A tryptophan in a loop, two positions before an arginine, was the landmark of this site on the SpoIIAA-like protein from an unclassified Syntrophorhabdus. Beside it lay a largely hydrophobic helical surface that also carried a glutamate. The binder was a nanobody, numbered here sequentially along its chain. Nothing was measured: the structures were predicted, and every verdict on binding was inferred from them.

Target sequence: MGVILQQEEDNVRVLRVEGILRKSEFDAVIKPEAEQWGPQTRVRLLVLAEGFQGWERSEEWGDISFILKYGDRIDRIAIVADQKWETELLIFAAAGLRRAPVKFFPLRQIGSARAWLREKG

Starting nanobody: QVKLQQSGGGLVQPGGSLRLSCAASESISDILDAGWYRQAPGNQRELVATIFLGRLIYYADSVKGRFTISRDNAKNTVYLQMNNLEPGDTAVYYCNLERYIDETNYEDYWGQGTQVTVSS

The two are predicted to dock like this:
Amino acid sequence: MGVILQQEEDNVRVLRVEGILRKSEFDAVIKPEAEQWGPQTRVRLLVLAEGFQGWERSEEWGDISFILKYGDRIDRIAIVADQKWETELLIFAAAGLRRAPVKFFPLRQIGSARAWLREKG
Amino acid sequence: QVKLQQSGGGLVQPGGSLRLSCAASESISDILDAGWYRQAPGNQRELVATIFLGRLIYYADSVKGRFTISRDNAKNTVYLQMNNLEPGDTAVYYCNLERYIDETNYEDYWGQGTQVTVSS
Repeated sequence: MGVILQQEEDNVRVLRVEGILRKSEFDAVIKPEAEQWGPQTRVRLLVLAEGFQGWERSEEWGDISFILKYGDRIDRIAIVADQKWETELLIFAAAGLRRAPVKFFPLRQIGSARAWLREKG
Repeated sequence: QVKLQQSGGGLVQPGGSLRLSCAASESISDILDAGWYRQAPGNQRELVATIFLGRLIYYADSVKGRFTISRDNAKNTVYLQMNNLEPGDTAVYYCNLERYIDETNYEDYWGQGTQVTVSS
């Protein structure tokens, strides 16, 4: 499986992505985690996509129910990946009705990404 | 080769509305990625709105709430509905379609551009 979700701190979740991102693999990781979030849960998401190679080209991505139901529980999203993926990863993270700030960081700036996620606010 | 013919631009007063159309010469039912970009004089081309991976919709912050992207596969056409137009929306607008052959190879098609001018 090229998608792993881990908790690093009480409110931080790390999503690691490798290879072609497939809808079924994304859902299998994300949905069980989000279903544990209560209405007052607030999390910050770090997306580590060093080995990311693009998207499964499938209409299955039309199912954005996770974002619609749980997106308000996410306070910030930091994305770390090869610069060539910046636009597509930002579009994906911002899709739907999400209001959380999303920020992209090049691979060598993972420390900056973690610092930004820890800022108060 | 897929050809994109744009229409619907023009001169409008602030607060007005326009609908841009981007009609393809072939079926677009297999195309998952469609978008609108704009370029004002002296600026780089910027993404305005996109349909990504078939149904994920994105808008630039400057147009969110005012613009709507849509498509009609029966008419092979992508639309940009622009409401409550502001002088800062003045630009040449371009439609773009990407047809993926596989996950890494695609064909990239651009419309000819449509001038939108908001008068003030």

In the starting model, the nanobody's CDR2 covered the hydrophobic surface. Its F52 touched the target's W55, E88 and I91, its L53 met target W55, R57 and W61, and its L56 lay on target F92 and A95. L32 and D33 in CDR1 and Y100 in CDR3 gathered around target R57. Each mutant was built on, and compared with, the best design up to that point, which I'll call the baseline. All mutations were in the nanobody.

F52→L/L53→F/L56→F was strongly disfavored by the calculation. No reliable binding mode emerged, so there were no new contacts to inspect. All three CDR2 positions stayed hydrophobic, which suggested that greasiness alone was not enough.

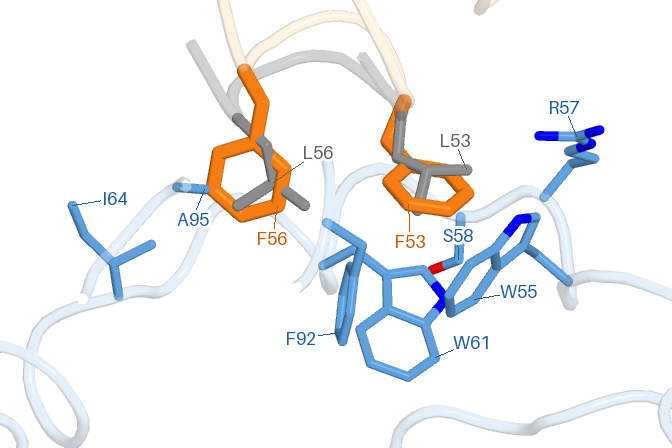
L53→F and L56→F near target W55, W61 and F92, with old side chains in gray, new ones in orange and target residues in blue. Dashes in these pictures mark polar contacts in a single prediction; only those that persist from model to model count as bonds in the text.

The calculation favored L56→F/E103→D, which became the baseline. The larger ring at 56 kept target F92 and A95 and also reached I64. In CDR3, E103 had rested against target I20, whereas the shorter D103 added a contact with E56, a salt bridge to R22 and a hydrogen bond to the backbone of R57. Nanobody T50 lost touch with target I91, while Y58 gained T87. Either mutation could have supplied the benefit.

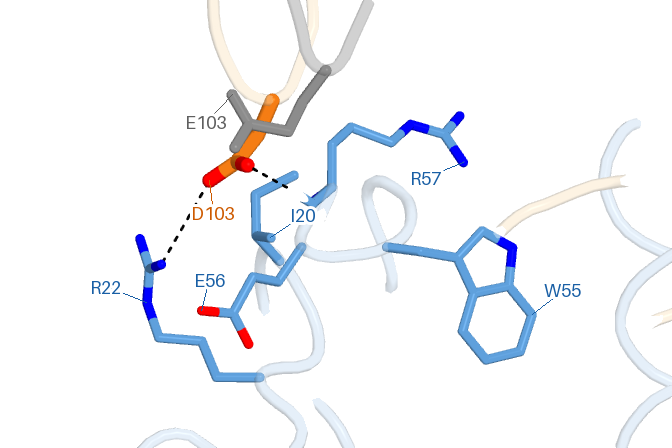
E103→D beside target I20, R22, E56 and R57.

D33→E/F52→Y/Y58→K was heavily disfavored, and the complex could not be modelled with confidence. It lengthened the acid paired with target R57, added a hydroxyl near target I91, and put a charge where a ring had covered target T87 and I91. Any of these might have been costly.

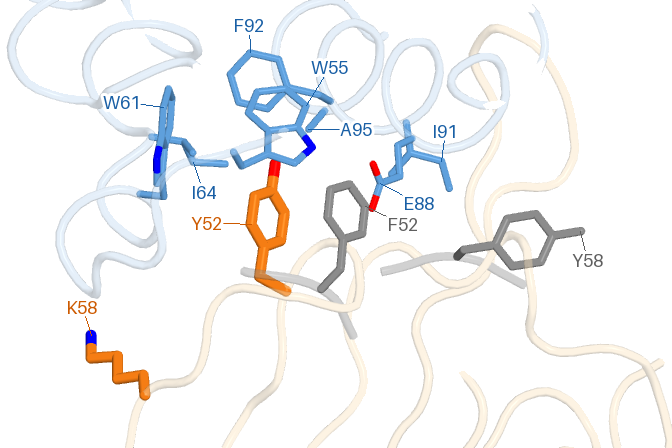
F52→Y and Y58→K with target W55, E88, I91 and F92.

F52→K/R55→T was also disfavored by a wide margin, with no dependable placement. Lysine might have paired with target E88, but it was probably a poor replacement for a ring against target W55 and I91. Threonine also lacked the reach of the arginine that had touched target G62 and I64.

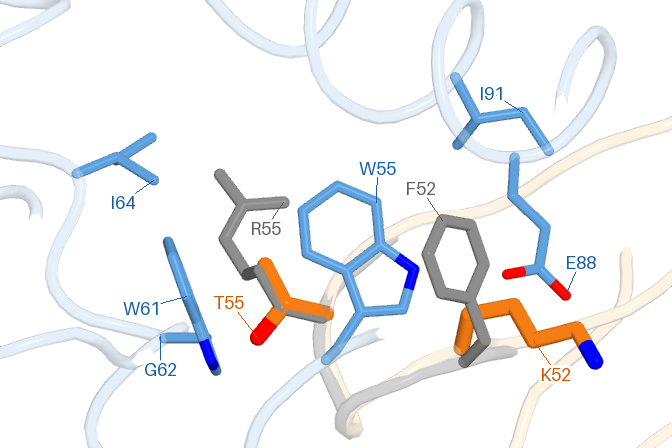
F52→K and R55→T near target W55, G62, I64 and I91.

The calculation came down hard against L32→E/Y100→D. Acids near target R57 might sound attractive, but L32 and Y100 had both lain against that arginine, and the tyrosine had hydrogen-bonded to it. No credible complex formed, so extra negative charge apparently did not replace those contacts.

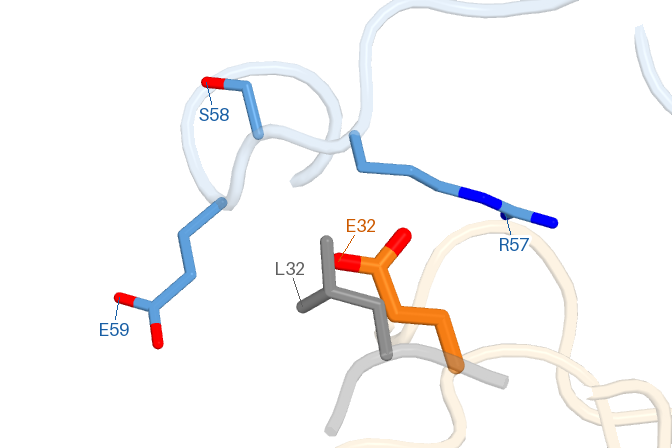
L32→E next to target R57, S58 and E59.

L32→I/D102→E was strongly disfavored as well. L32 had leaned on target R57 and S58, while D102 in CDR3 had only grazed R57. Both mutations were conservative, and those contacts did not explain why the prediction became so uncertain.

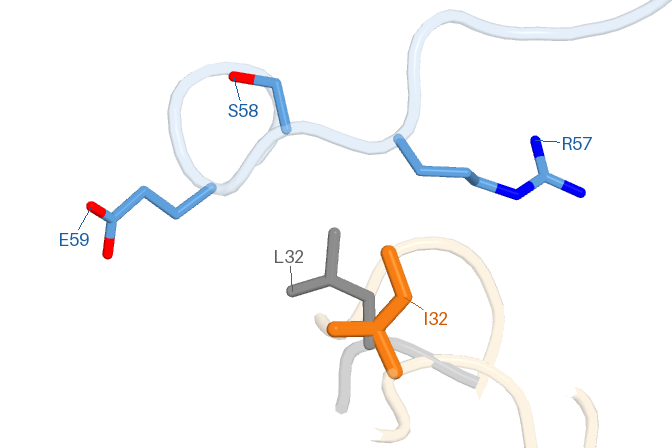
L32→I alongside target R57, S58 and E59.

For L32→F/L53→M/Y100→L, the calculation was again very unfavorable and left the docking unresolved. All three original side chains had touched target R57, and leucine at 100 could not supply the tyrosine's hydrogen bond. Reshaping so much of that arginine's surroundings may have been the trouble.

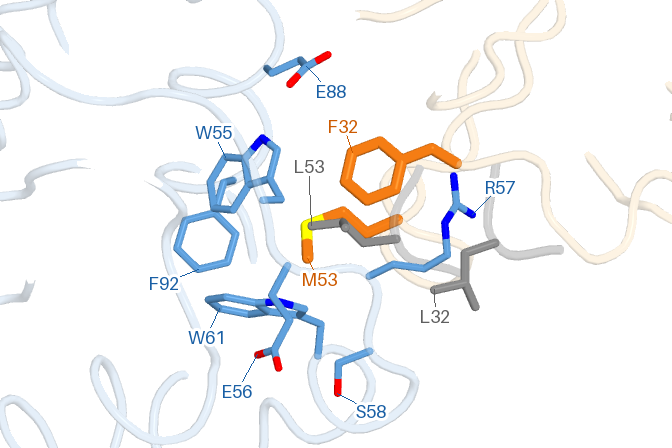
L32→F and L53→M around target W55, R57, S58 and W61.

D33→P/R55→K was sharply disfavored, with no trustworthy structure. Proline removed the acid that bridged to target R57 and may have constrained CDR1. Lysine kept the charge near target G62 and I64 but lost arginine's flat guanidinium group.

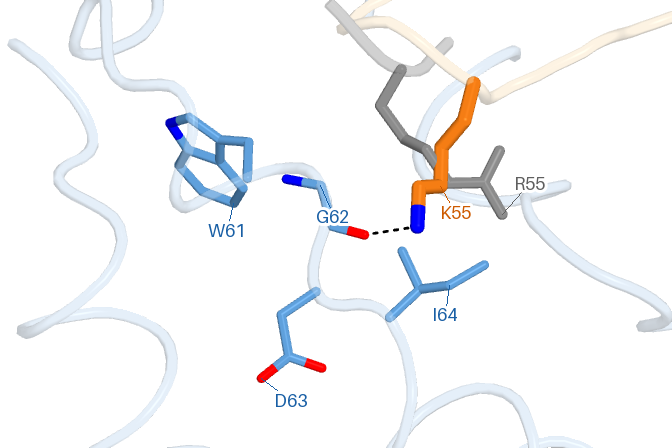
R55→K beside target W61, G62, D63 and I64.

The calculation strongly disfavored D33→E/Y100→Q and found no convincing arrangement. In principle, glutamate could still form a salt bridge with target R57 and glutamine could still hydrogen-bond to it. Geometry or the missing ring may therefore have mattered.

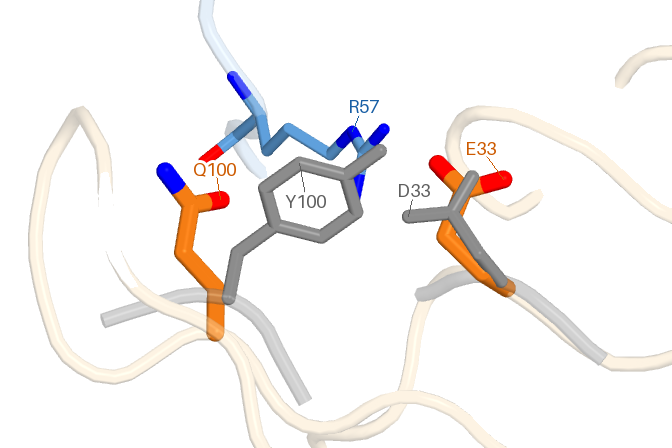
D33→E and Y100→Q with target R57.

L53→Y/R55→T/F56→Y fell far below the baseline in the calculation, without a settled binding mode. It brought hydroxyls toward target W55 and W61 and toward target I64, F92 and A95, where burying them could be expensive. It also repeated the threonine of an earlier disfavored mutant, so the tyrosines could not be singled out.

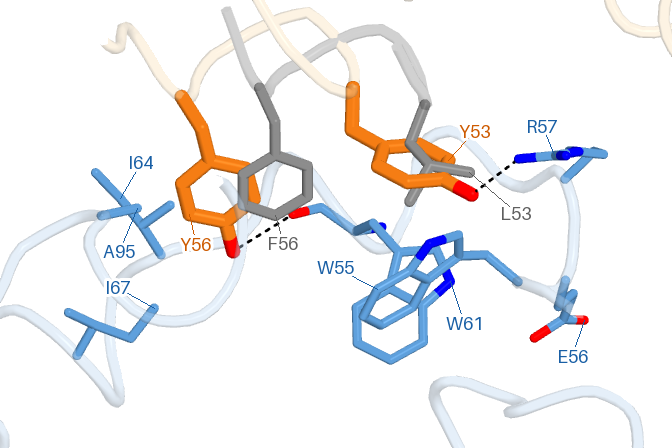
L53→Y and F56→Y among target W55, W61, I64 and A95.

F52→I/Y100→F was heavily disfavored and could not be placed reliably. A branched side chain replaced the ring against target W55, E88 and I91, while position 100 lost its hydroxyl, a likely source of the hydrogen bond to target R57.

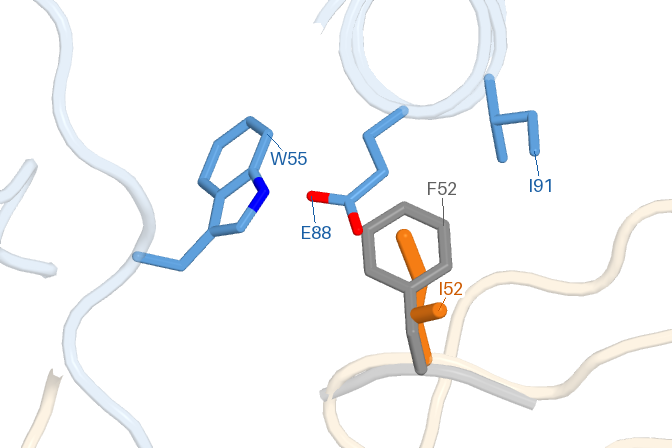
F52→I facing target W55, E88 and I91.

S29→R/L53→F/Y100→E was likewise strongly disfavored. S29 in CDR1 had only brushed target E59, and any pairing with the new arginine remained speculation without a dependable model. The mutant also enlarged the residue against target W55 and W61 and removed the ring from target R57.

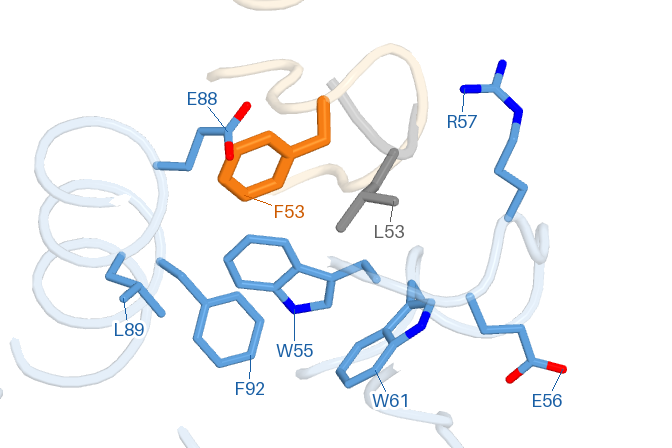
L53→F near target W55, R57, W61 and F92.

D33→T/F52→L/L53→F was favored by the calculation and took over as the baseline. The nanobody shifted on the target. T33 gave up the salt bridge to target R57 and just touched E88, while nanobody D30 picked up the arginine. L52 left target W55, kept E88 and I91, and gained F92. F53 left target R57 and sat among the aromatic W55, W61 and F92. Nanobody L32 moved from target R57 and S58 onto W55.

The same L52, F53 and F56 had been strongly disfavored in the first mutant, which still had D33 and E103. The value of this CDR2 thus depended on the other loops, perhaps because releasing D33 from the arginine allowed the shift.

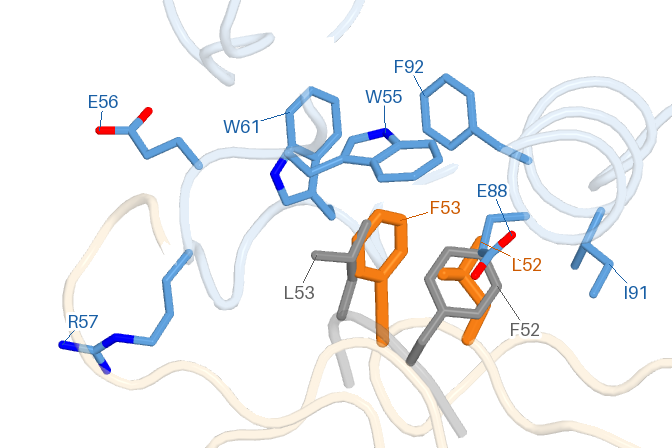
F52→L and L53→F with target W55, W61, E88, I91 and F92.

Reverting two positions with L52→F/F56→L was disfavored. F52 regained target W55 but lost E88, and L56 kept target I64 and A95 but lost G62. The smaller residue at 56 plausibly covered the surface less well, though position 52 could have shared the blame.

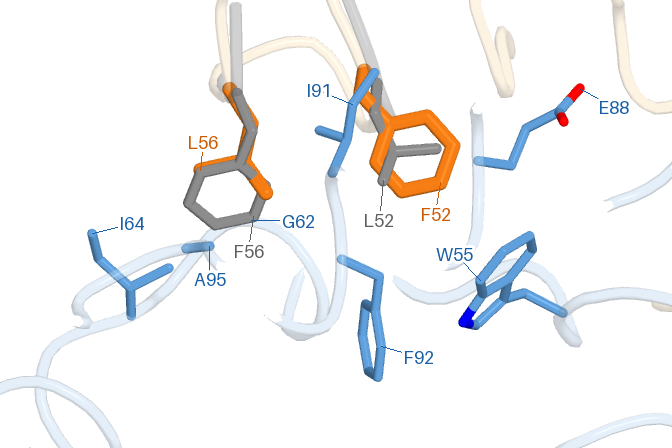
L52→F and F56→L near target W55, G62, I64 and I91.

The calculation also disfavored F53→L/F56→L. L53 touched the same target W55, W61 and F92 as the ring had, while L56 exchanged target G62 and I64 for F92 and kept A95. Both this mutant and the previous one removed F56, which pointed to its usefulness without isolating it.

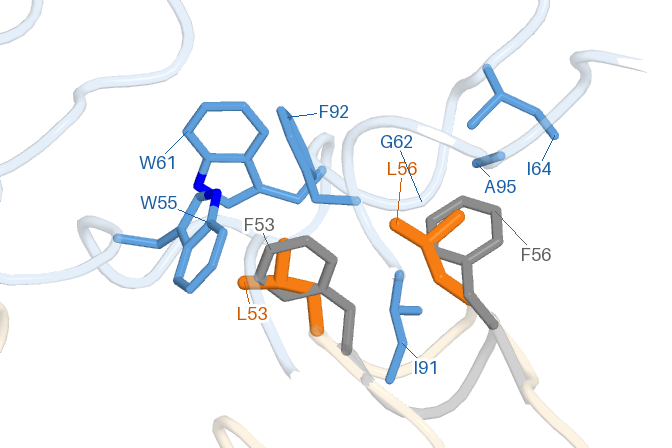
F53→L and F56→L among target W55, W61, I64, F92 and A95.

L52→V/F53→A was strongly disfavored, and a well-defined complex was no longer predicted. Shrinking both side chains probably left too little bulk against target W55, W61, I91 and F92.

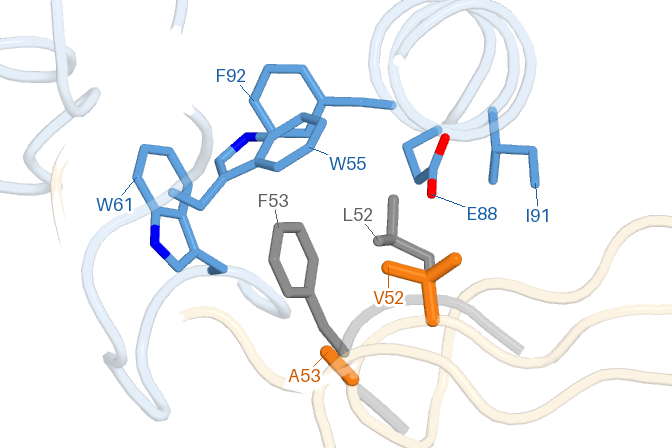
L52→V and F53→A, laid onto the earlier design's pose, with target W55, W61, I91 and F92.

E98→K/I101→P, in CDR3, was favored and became the new baseline. E98 had sat close to the like-charged target E88, and lysine turned that likely repulsion into a salt bridge. I101 had made no consistent contact, whereas proline rested on target G54 and may have stiffened the loop. Nanobody L32 also gained target W85, and T33 settled against E88. Y100 traded a hydrogen bond to the backbone of target W55 for packing against that residue, and D103 lost its polar links to target R57. The charge reversal was the easier explanation, but it was never tried alone.

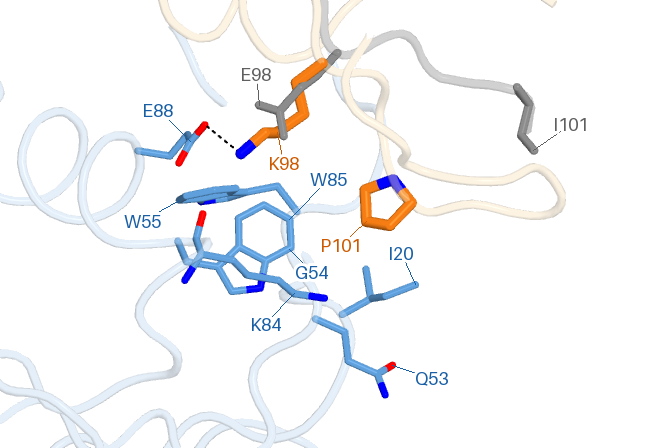
E98→K and I101→P near target G54, W55, W85 and E88.

R99→P/T104→V was neither favored nor disfavored to any real degree, so the baseline stayed. Neither CDR3 position held a lasting contact with the target before or after, and a new contact between nanobody P101 and target I20 brought no evident benefit.

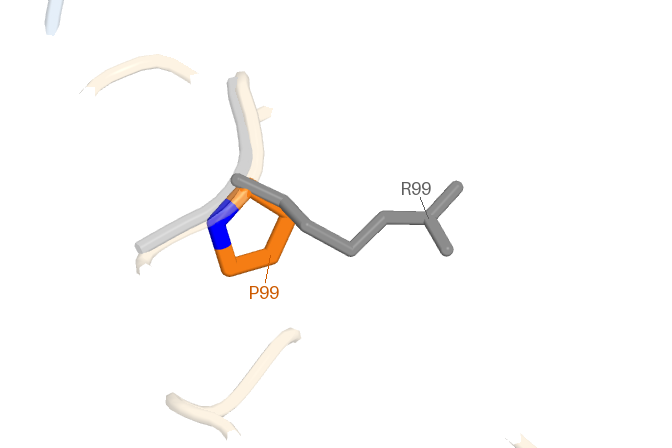
R99→P, with no target residue close enough to be drawn.

The best design overall was the one that added E98→K/I101→P, and it carried D33→T/F52→L/L53→F/L56→F/E98→K/I101→P/E103→D relative to the start. The calculation favored it strongly over the starting nanobody, although its predicted interface was only moderately confident.

Final nanobody: QVKLQQSGGGLVQPGGSLRLSCAASESISDILTAGWYRQAPGNQRELVATILFGRFIYYADSVKGRFTISRDNAKNTVYLQMNNLEPGDTAVYYCNLKRYPDDTNYEDYWGQGTQVTVSS

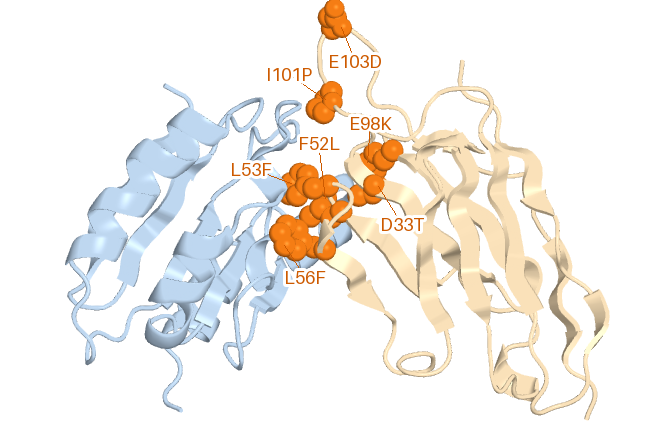
The whole final complex, with the target in pale blue, the nanobody in pale orange and side chains that differ from the start as orange spheres.

For this target, the predictions favored a well-fitted hydrophobic CDR2: leucine at 52 against target I91 and F92, phenylalanine at 53 among target W55, W61 and F92, and phenylalanine at 56 over target G62, I64 and A95. Nanobody L32 and Y100 added cover on target W55, while Y58 lay on target I91, Y106 on target W85, and R55 hydrogen-bonded to the backbone of target G62. Around that core, the favored design matched charges, with an acid at 30 for target R57 and a lysine at 98 for target E88. It also had a small neutral threonine at 33 and a proline at 101 against target G54.

The predictions argued against shrinking 52 and 53 together, putting charges or hydroxyls on the hydrophobic patch, and leaving an acid facing target E88. Every mutant that replaced nanobody L32, R55 or Y100 was strongly disfavored too, though all predated the shift in pose. Since mutations always came in groups, these preferences are best read as a combination that the calculation favored, with each position depending on its neighbors.